Side-chain preferences of an antibody Fv against a head-tail joining protein

The target is a head-tail joining protein from Paracoccaceae, whose residues are written without a prefix: MSVFSAAMDVIFTNPAMAVEAVWTSADEAQSRPVRLIWKRPDEELSFGQAQIVAETAVADIRVLDLASPRQGDRLAIGALLYEVIGDPRRDREGLIWTMDLTPL

The starting Fv has heavy (H:) and light (L:) chains, each numbered sequentially: VH: EVKLLESGGGLVKPGGSLKLSCTASGIDISLNFMSWVRQIPEKRLEWVASIWGAGYELYPDSVAGRFTISRDNVRNILYLQMSSLRSEDTALYYCARGFHLSYWGQGTLVTVSS VL: DIVMTQAAFSNPVTLGTSASISCRSTKSLLRPNGTTRLYWYLQKPGQSPQLLIYQLSNRASGVPNRFSSSGSGTDFTLRISRVEAEDVGVYYCAQNLQLLYTFGGGTKLEIK

Predicted starting complex, target first:
Amino acid sequence: MSVFSAAMDVIFTNPAMAVEAVWTSADEAQSRPVRLIWKRPDEELSFGQAQIVAETAVADIRVLDLASPRQGDRLAIGALLYEVIGDPRRDREGLIWTMDLTPL
Amino acid sequence: EVKLLESGGGLVKPGGSLKLSCTASGIDISLNFMSWVRQIPEKRLEWVASIWGAGYELYPDSVAGRFTISRDNVRNILYLQMSSLRSEDTALYYCARGFHLSYWGQGTLVTVSS
Amino acid sequence: DIVMTQAAFSNPVTLGTSASISCRSTKSLLRPNGTTRLYWYLQKPGQSPQLLIYQLSNRASGVPNRFSSSGSGTDFTLRISRVEAEDVGVYYCAQNLQLLYTFGGGTKLEIK
């Protein structure tokens, strides 16, 4: 077990850093609970401009927890439902998936 | 193998109440977006309720305030509590699994008639 | 509310030939991210509906590749190549934009 792998395990088990979610495959053949890091862009209100509302988010999940995420998979995080857009990306070490999310 | 079995349908008078059940196996309903959809015999399909996550619910205006979706996650049973029933609520009621409504039960018939 | 419109009957087809079923929505089902919230279901005689196509063009598990679906933001077509006797039934289109599902009235596939 690498020092990086051990650090990722600590981060993903920390409730201040990772949250519970439910992953569902695009074809709905599988659903299961997962832990992920949920990154939402800050909401920004511009004076005299249309309100900019962040509609996309990013989630990181361990490869160990989810081996083959794909475009069209879904994540339920609290009351929010997201769809994975584009191909999930792995880090250099092959330990973390990063997924771009759009609201359902 | 996913199985959904609806029950609890029957004949009820206008203004009455009825509680439908959907017993699920092969899936965990607490991990799935779950819905009730009804079908007027040989005619239109109409969505009537969905539940997901920690118990978040959604309804169309046609049944809002009269129908309540709920579940027992331990027993893996989805419910539809119907009240203030009207003749236009007569239909075959299906439970369905997933955001895509990817699997449907066989339905239970509700008849609202004087 | 988004109304989904289908003709009640298809043109009758000969077994082994192709069939097309049309569906129209009153609003675009295309999302800004490029996905389209259109669905097709088949209800065979005496059975409950079964999912054929999700999100415009994806076949559900176990659905033969002779079923395909295409369309624009408001006009959609389900195509069945090499129609078989088991394809008889009523085909429903549906949408679930904003988690609010609505269904077309269904199109009955007729075989000569």

Every structure and binding outcome described here comes from prediction, and none has been measured.

The first mutant is H:L31G + L:Y54M. H:L31 rests against V22 and P33 and hydrogen bonds through its backbone to S31, while the framework residue L:Y54 lies against A26 and D27. With these edits in place, predicted binding falls. Both new residues only graze the target, and the pose shifts, bringing H:I27 onto Q30 while L:N33 leaves I85. Lost packing is a likely cause, though either edit could be responsible.

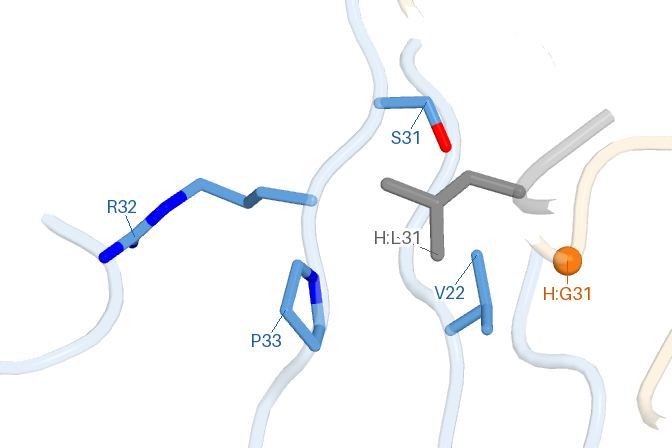
H:L31G is shown with V22, S31, R32 and P33, with the old side chain in gray, the new residue in orange and the target residues in blue. In every panel, a dashed line is a polar contact in that particular model; some don't hold up in repeat predictions, and the text doesn't count them.

H:L31M + H:Y56S changes the same CDR-H1 leucine and a CDR-H2 tyrosine that covers the target loop at G78 and A79. Relative to the starting design, the pair greatly weakens the modelled association. Methionine keeps the leucine's contacts, but serine scarcely reaches A79. H:W52 also loses its hydrogen bond to the A79 backbone, and L:Y54 leaves A26. This points to removal of the tyrosine ring, although that edit is not tested alone.

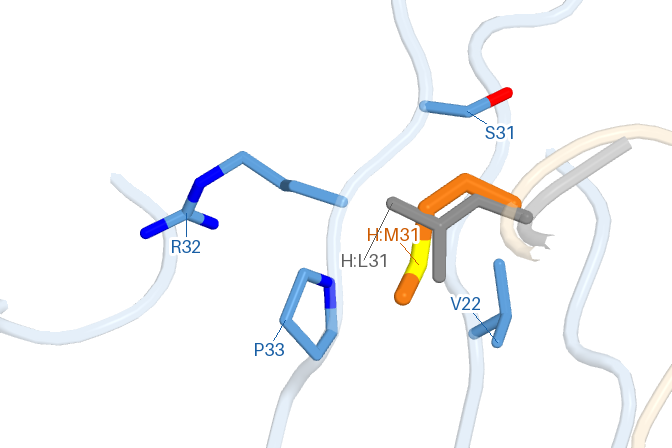
H:L31M is shown with target residues V22, S31, R32 and P33.

H:G98Y puts an aromatic ring on a CDR-H3 glycine that lightly brushes E28. The edit seems to hurt predicted binding badly. The Fv cannot be placed reliably on the target, so there are no new contacts to interpret. The loop may need glycine's small size or backbone freedom.

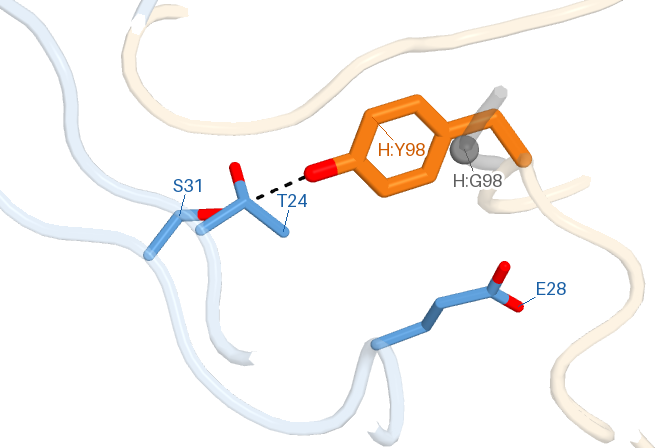
H:G98Y is shown with target residues T24, E28 and S31.

H:Y56R + L:Y54E puts charges in place of the tyrosines lying on G78 and A79 and on A26 and D27, respectively. It renders the binder far less potent in the prediction. Again no dependable pose emerges. Glutamate might be repelled by the acidic D27 and E28, and arginine may be a poor cover for a small nonpolar loop.

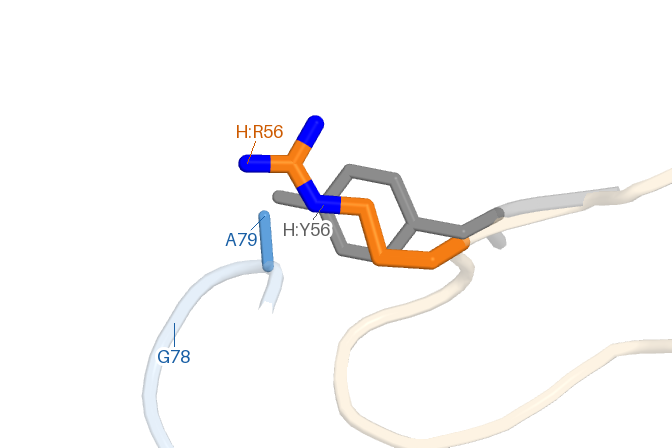
H:Y56R is shown with target residues G78 and A79.

H:H100F replaces a CDR-H3 histidine that hydrogen bonds to R74 and the A26 backbone, leans on E28, and bonds to E28 through its own backbone. In this mutant, interaction with the target is expected to be favoured. Phenylalanine keeps the backbone bond and lies across D27 and E28, while L:Y54 leaves A26. The larger ring's packing apparently outweighs the lost side-chain hydrogen bonds, and the edit is carried forward.

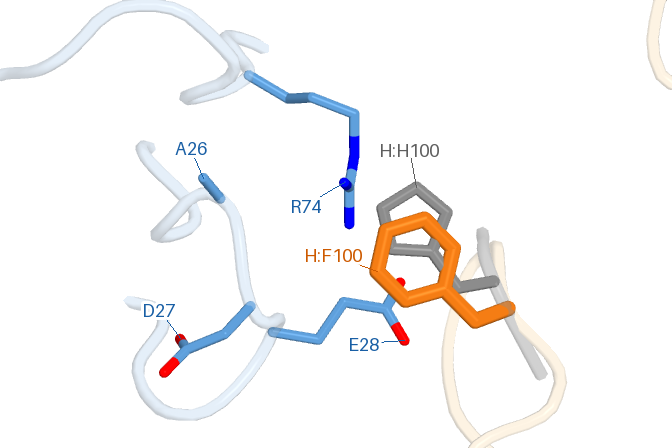
H:H100F is shown with target residues A26, D27, E28 and R74.

H:G55A + L:Q98H alters residues in CDR-H2 and CDR-L3, neither in stable contact with the target. Versus the best design so far, this mutant is predicted to be the stronger binder. H:A55 forms a backbone-to-backbone hydrogen bond with G78 and sits against A79, whereas L:H98 makes no lasting contact. Some contacts lapse, including H:Y56 with G78 and H:S102 with E28. Alanine may steady its loop against the target, but the gain belongs to the pair, and both edits are kept.

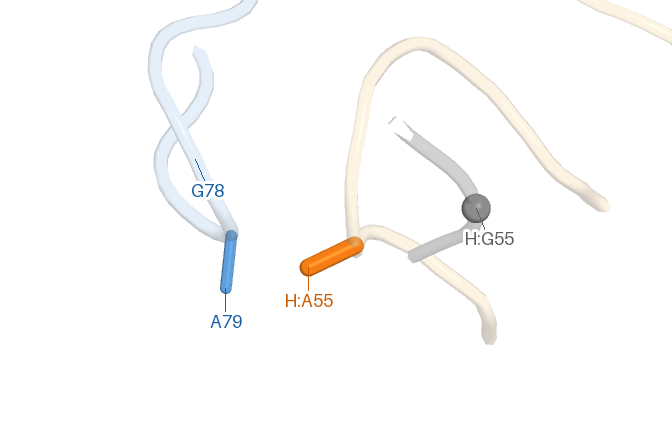
H:G55A is shown with target residues G78 and A79, with the previous binder superposed on the new pose.

In H:R97Y + L:Y54L, the CDR-H3 arginine being replaced lies along E28 and bonds to its backbone, while the light-chain tyrosine now only skims D27. With these edits in place, computed binding falls sharply. H:Y97 retains the hydrogen bond without the packing, L:L54 has no persistent contact, and H:F100 leaves D27. A flexible, positive arginine plausibly suits this acidic loop better, though the light-chain edit may contribute.

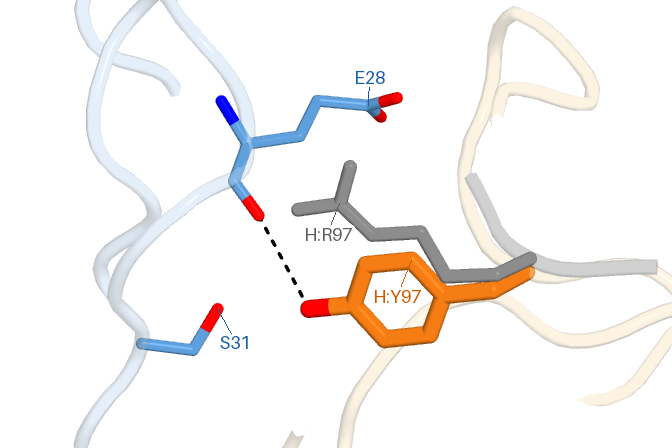
H:R97Y is shown with target residues E28 and S31, with the previous binder superposed on the new pose.

H:N32V changes a CDR-H1 asparagine in glancing contact with S31. Relative to the best design so far, it weakens the predicted association. Valine touches S31 just as lightly, so the contacts do not explain the loss.

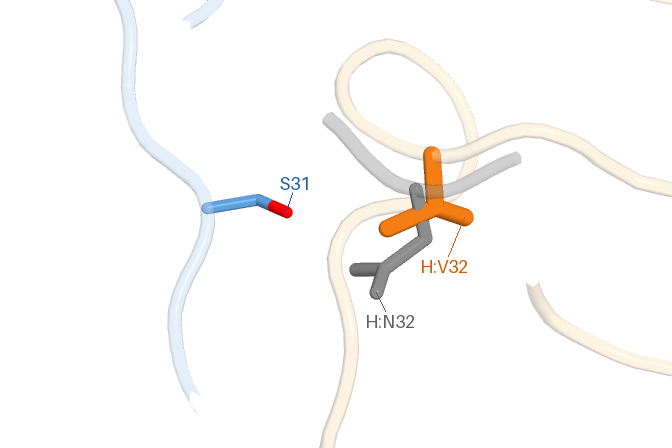
H:N32V is shown with target residue S31.

H:A55Y + H:S102Y enlarges both the alanine at G78 and A79 and a CDR-H3 serine at the edge of E28. The pair seems to hurt modelled binding severely. H:Y55 loses the backbone bond and the packing, and H:Y102 only brushes D27 and E28. The added bulk appears to cost a close fit without supplying a new one.

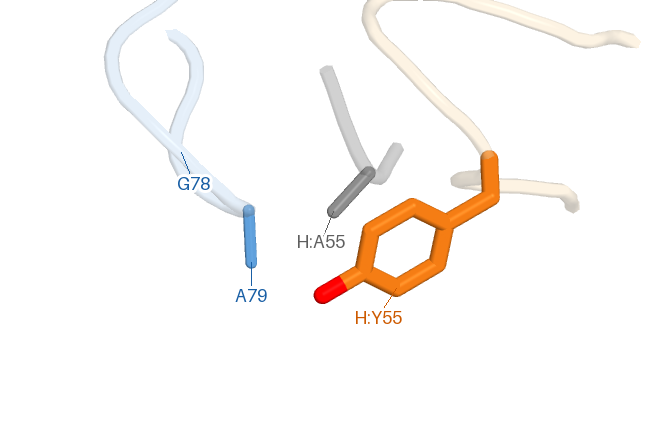
H:A55Y is shown with target residues G78 and A79.

H:A55E changes only the alanine that bonds to G78 and rests on A79. It renders the binder less potent in the model. Glutamate holds neither contact, which suggests that they matter and that a charged group gains little beside this uncharged loop.

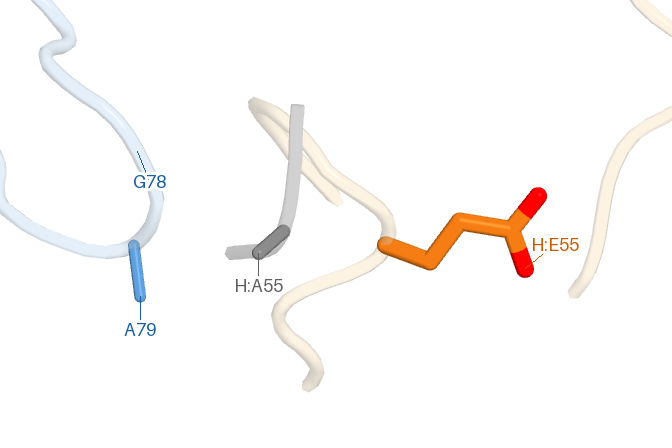
H:A55E is shown with target residues G78 and A79.

H:L31M + H:A55I alters that alanine together with the leucine, which now lies on V22, S31, R32 and P33. In this mutant, interaction is expected to be disfavoured. Methionine preserves the packing and adds a backbone hydrogen bond to S31, but isoleucine disengages from G78 and A79. Position H:55 is the likelier source of the loss, perhaps because a branched side chain fits the turn poorly.

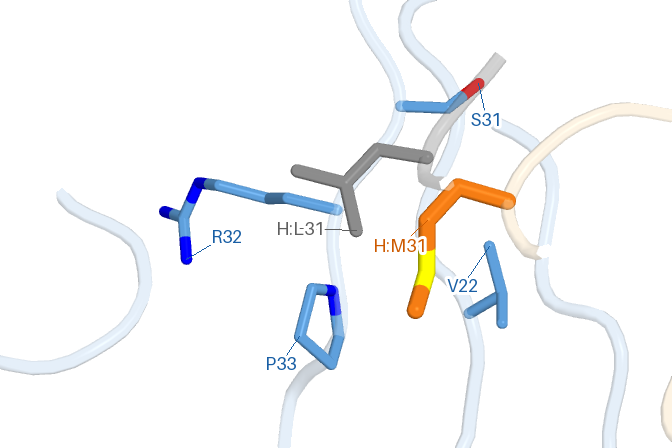
H:L31M is shown with target residues V22, S31, R32 and P33.

H:S30Y + H:A55W places aromatic rings at a CDR-H1 serine that grazes V22 and at the alanine facing G78 and A79. Versus the best design so far, it is predicted to be about as good a binder, and it is not adopted. H:Y30 settles on V22, and H:W55 covers G78 and A79 without the backbone bond. New packing at either site may offset that bond, so bulk at H:55 is not always harmful.

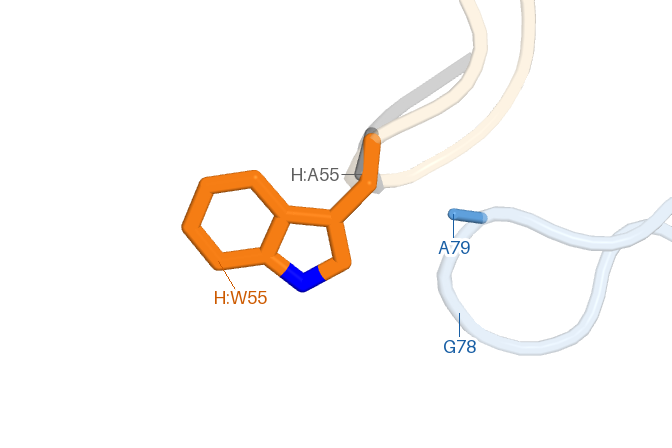
H:A55W is shown with target residues G78 and A79.

H:F33S + H:A54S replaces a CDR-H1 phenylalanine in light contact with L81 and a CDR-H2 alanine in light contact with G78. With both serines in place, predicted binding falls steeply. The Fv takes a different pose, with H:S33 near T56 and H:S54 against T98 and hydrogen bonded to D100. The phenylalanine may support the binding loops from within, although the two edits cannot be separated.

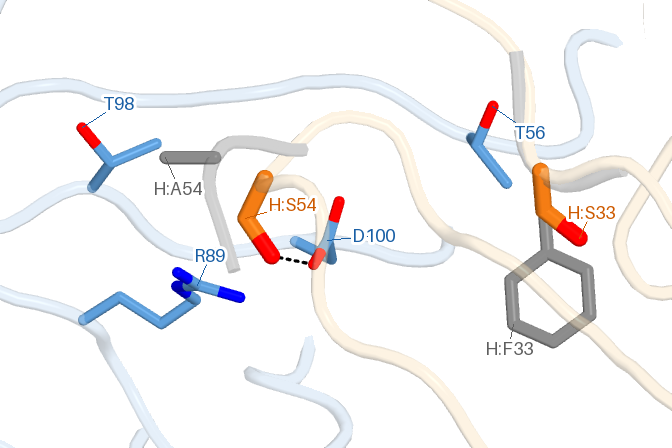
H:A54S and H:F33S are shown with target residues T56, R89, T98 and D100, with the previous binder superposed on the new pose.

In H:W52I + L:R37A, the outgoing CDR-H2 tryptophan spans V22, T24, R74, L75, A76 and L81. The CDR-L1 arginine forms a salt bridge with E83, lies on L104 and bonds to its backbone. Relative to the best design so far, the pair leaves the computed association essentially unaltered and is not retained. Isoleucine keeps A76 and L81, and alanine loses touch with the target. H:F99 moves from L104 to T24 and L81, and H:Y56 meets L80, so repacking by neighbours may compensate.

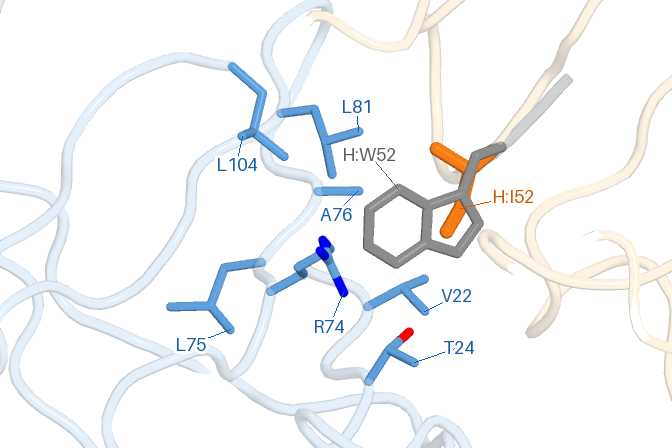
H:W52I is shown with target residues V22, T24, R74, L75, A76, L81 and L104.

H:F99L changes a CDR-H3 phenylalanine that lies against R74 and L104 and bonds through its backbone to E28. The edit seems to hurt predicted binding. Leucine keeps the bond and the R74 contact but misses L104, and H:L31 leaves S31. The longer reach of the ring probably lets it bridge R74 and L104.

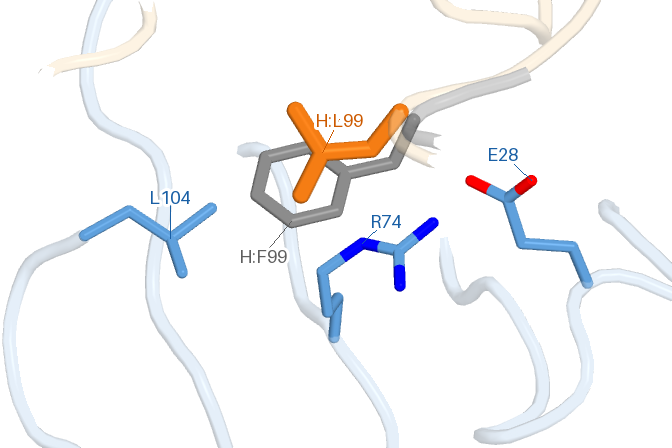
H:F99L is shown with target residues E28, R74 and L104.

H:I29V + L:P32S changes residues in CDR-H1 and CDR-L1 that have no lasting contact with the target. The pair renders the binder more potent in the prediction, and both edits are carried forward. Neither new residue engages the target, although H:A55 now also rests on G78. An indirect effect on loop shape is possible, but the contacts do not establish a cause.

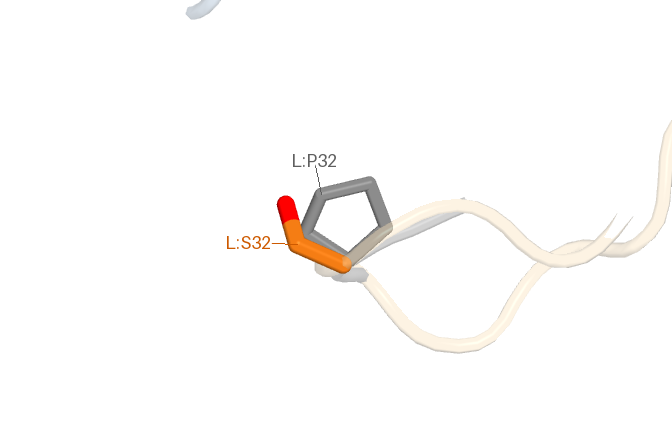
L:P32S is shown, with no target residue near enough to be drawn.

H:L31A + H:R97L shortens the leucine on V22, S31, R32 and P33 and replaces the arginine that holds E28. In this mutant, interaction is expected to be strongly disfavoured. Alanine reaches only S31 and R32, H:L97 merely grazes E28, and H:W52 comes away from V22, T24 and R74. Lost nonpolar packing and the lost hydrogen bond to E28 may both contribute.

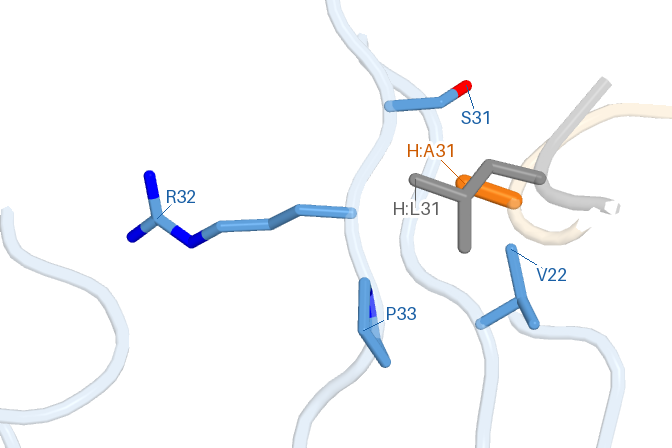
H:L31A is shown with target residues V22, S31, R32 and P33.

The best design overall carries H:I29V + H:G55A + H:H100F + L:P32S + L:Q98H. Its interface is modelled with confidence, and it is predicted to bind far better than the starting Fv: VH: EVKLLESGGGLVKPGGSLKLSCTASGIDVSLNFMSWVRQIPEKRLEWVASIWGAAYELYPDSVAGRFTISRDNVRNILYLQMSSLRSEDTALYYCARGFFLSYWGQGTLVTVSS VL: DIVMTQAAFSNPVTLGTSASISCRSTKSLLRSNGTTRLYWYLQKPGQSPQLLIYQLSNRASGVPNRFSSSGSGTDFTLRISRVEAEDVGVYYCAQNLHLLYTFGGGTKLEIK

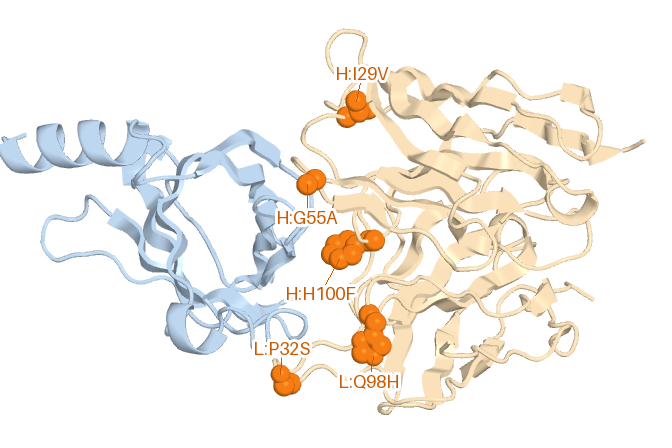
The final complex is shown with the target in pale blue, the binder in pale orange and the side chains that differ from the start as orange spheres.

The predictions favour a binder whose CDR-H3 grips the target's D27 and E28 loop. This calls for arginine at H:97 to hold E28, glycine at H:98, phenylalanine at H:99 to span R74 and L104, and phenylalanine at H:100 to cover D27, E28 and R74. On the flanks, they favour a sizeable nonpolar residue such as leucine at H:31 against V22 and P33, and alanine at H:55 for a backbone bond to G78. They also favour keeping H:N32 and, on the evidence of paired edits only, the rings of H:F33, H:Y56 and L:Y54. H:W52 and L:R37 make broad contacts, yet can be replaced together at little predicted cost.

The changes to avoid are bulk at H:98, a shorter side chain at H:99 and glutamate at H:55. Less certainly, the predictions also disfavour trimming H:L31, replacing H:R97, and tyrosine or isoleucine at H:55. Loop positions that do not touch the target remain worth varying, since they too can improve predicted binding.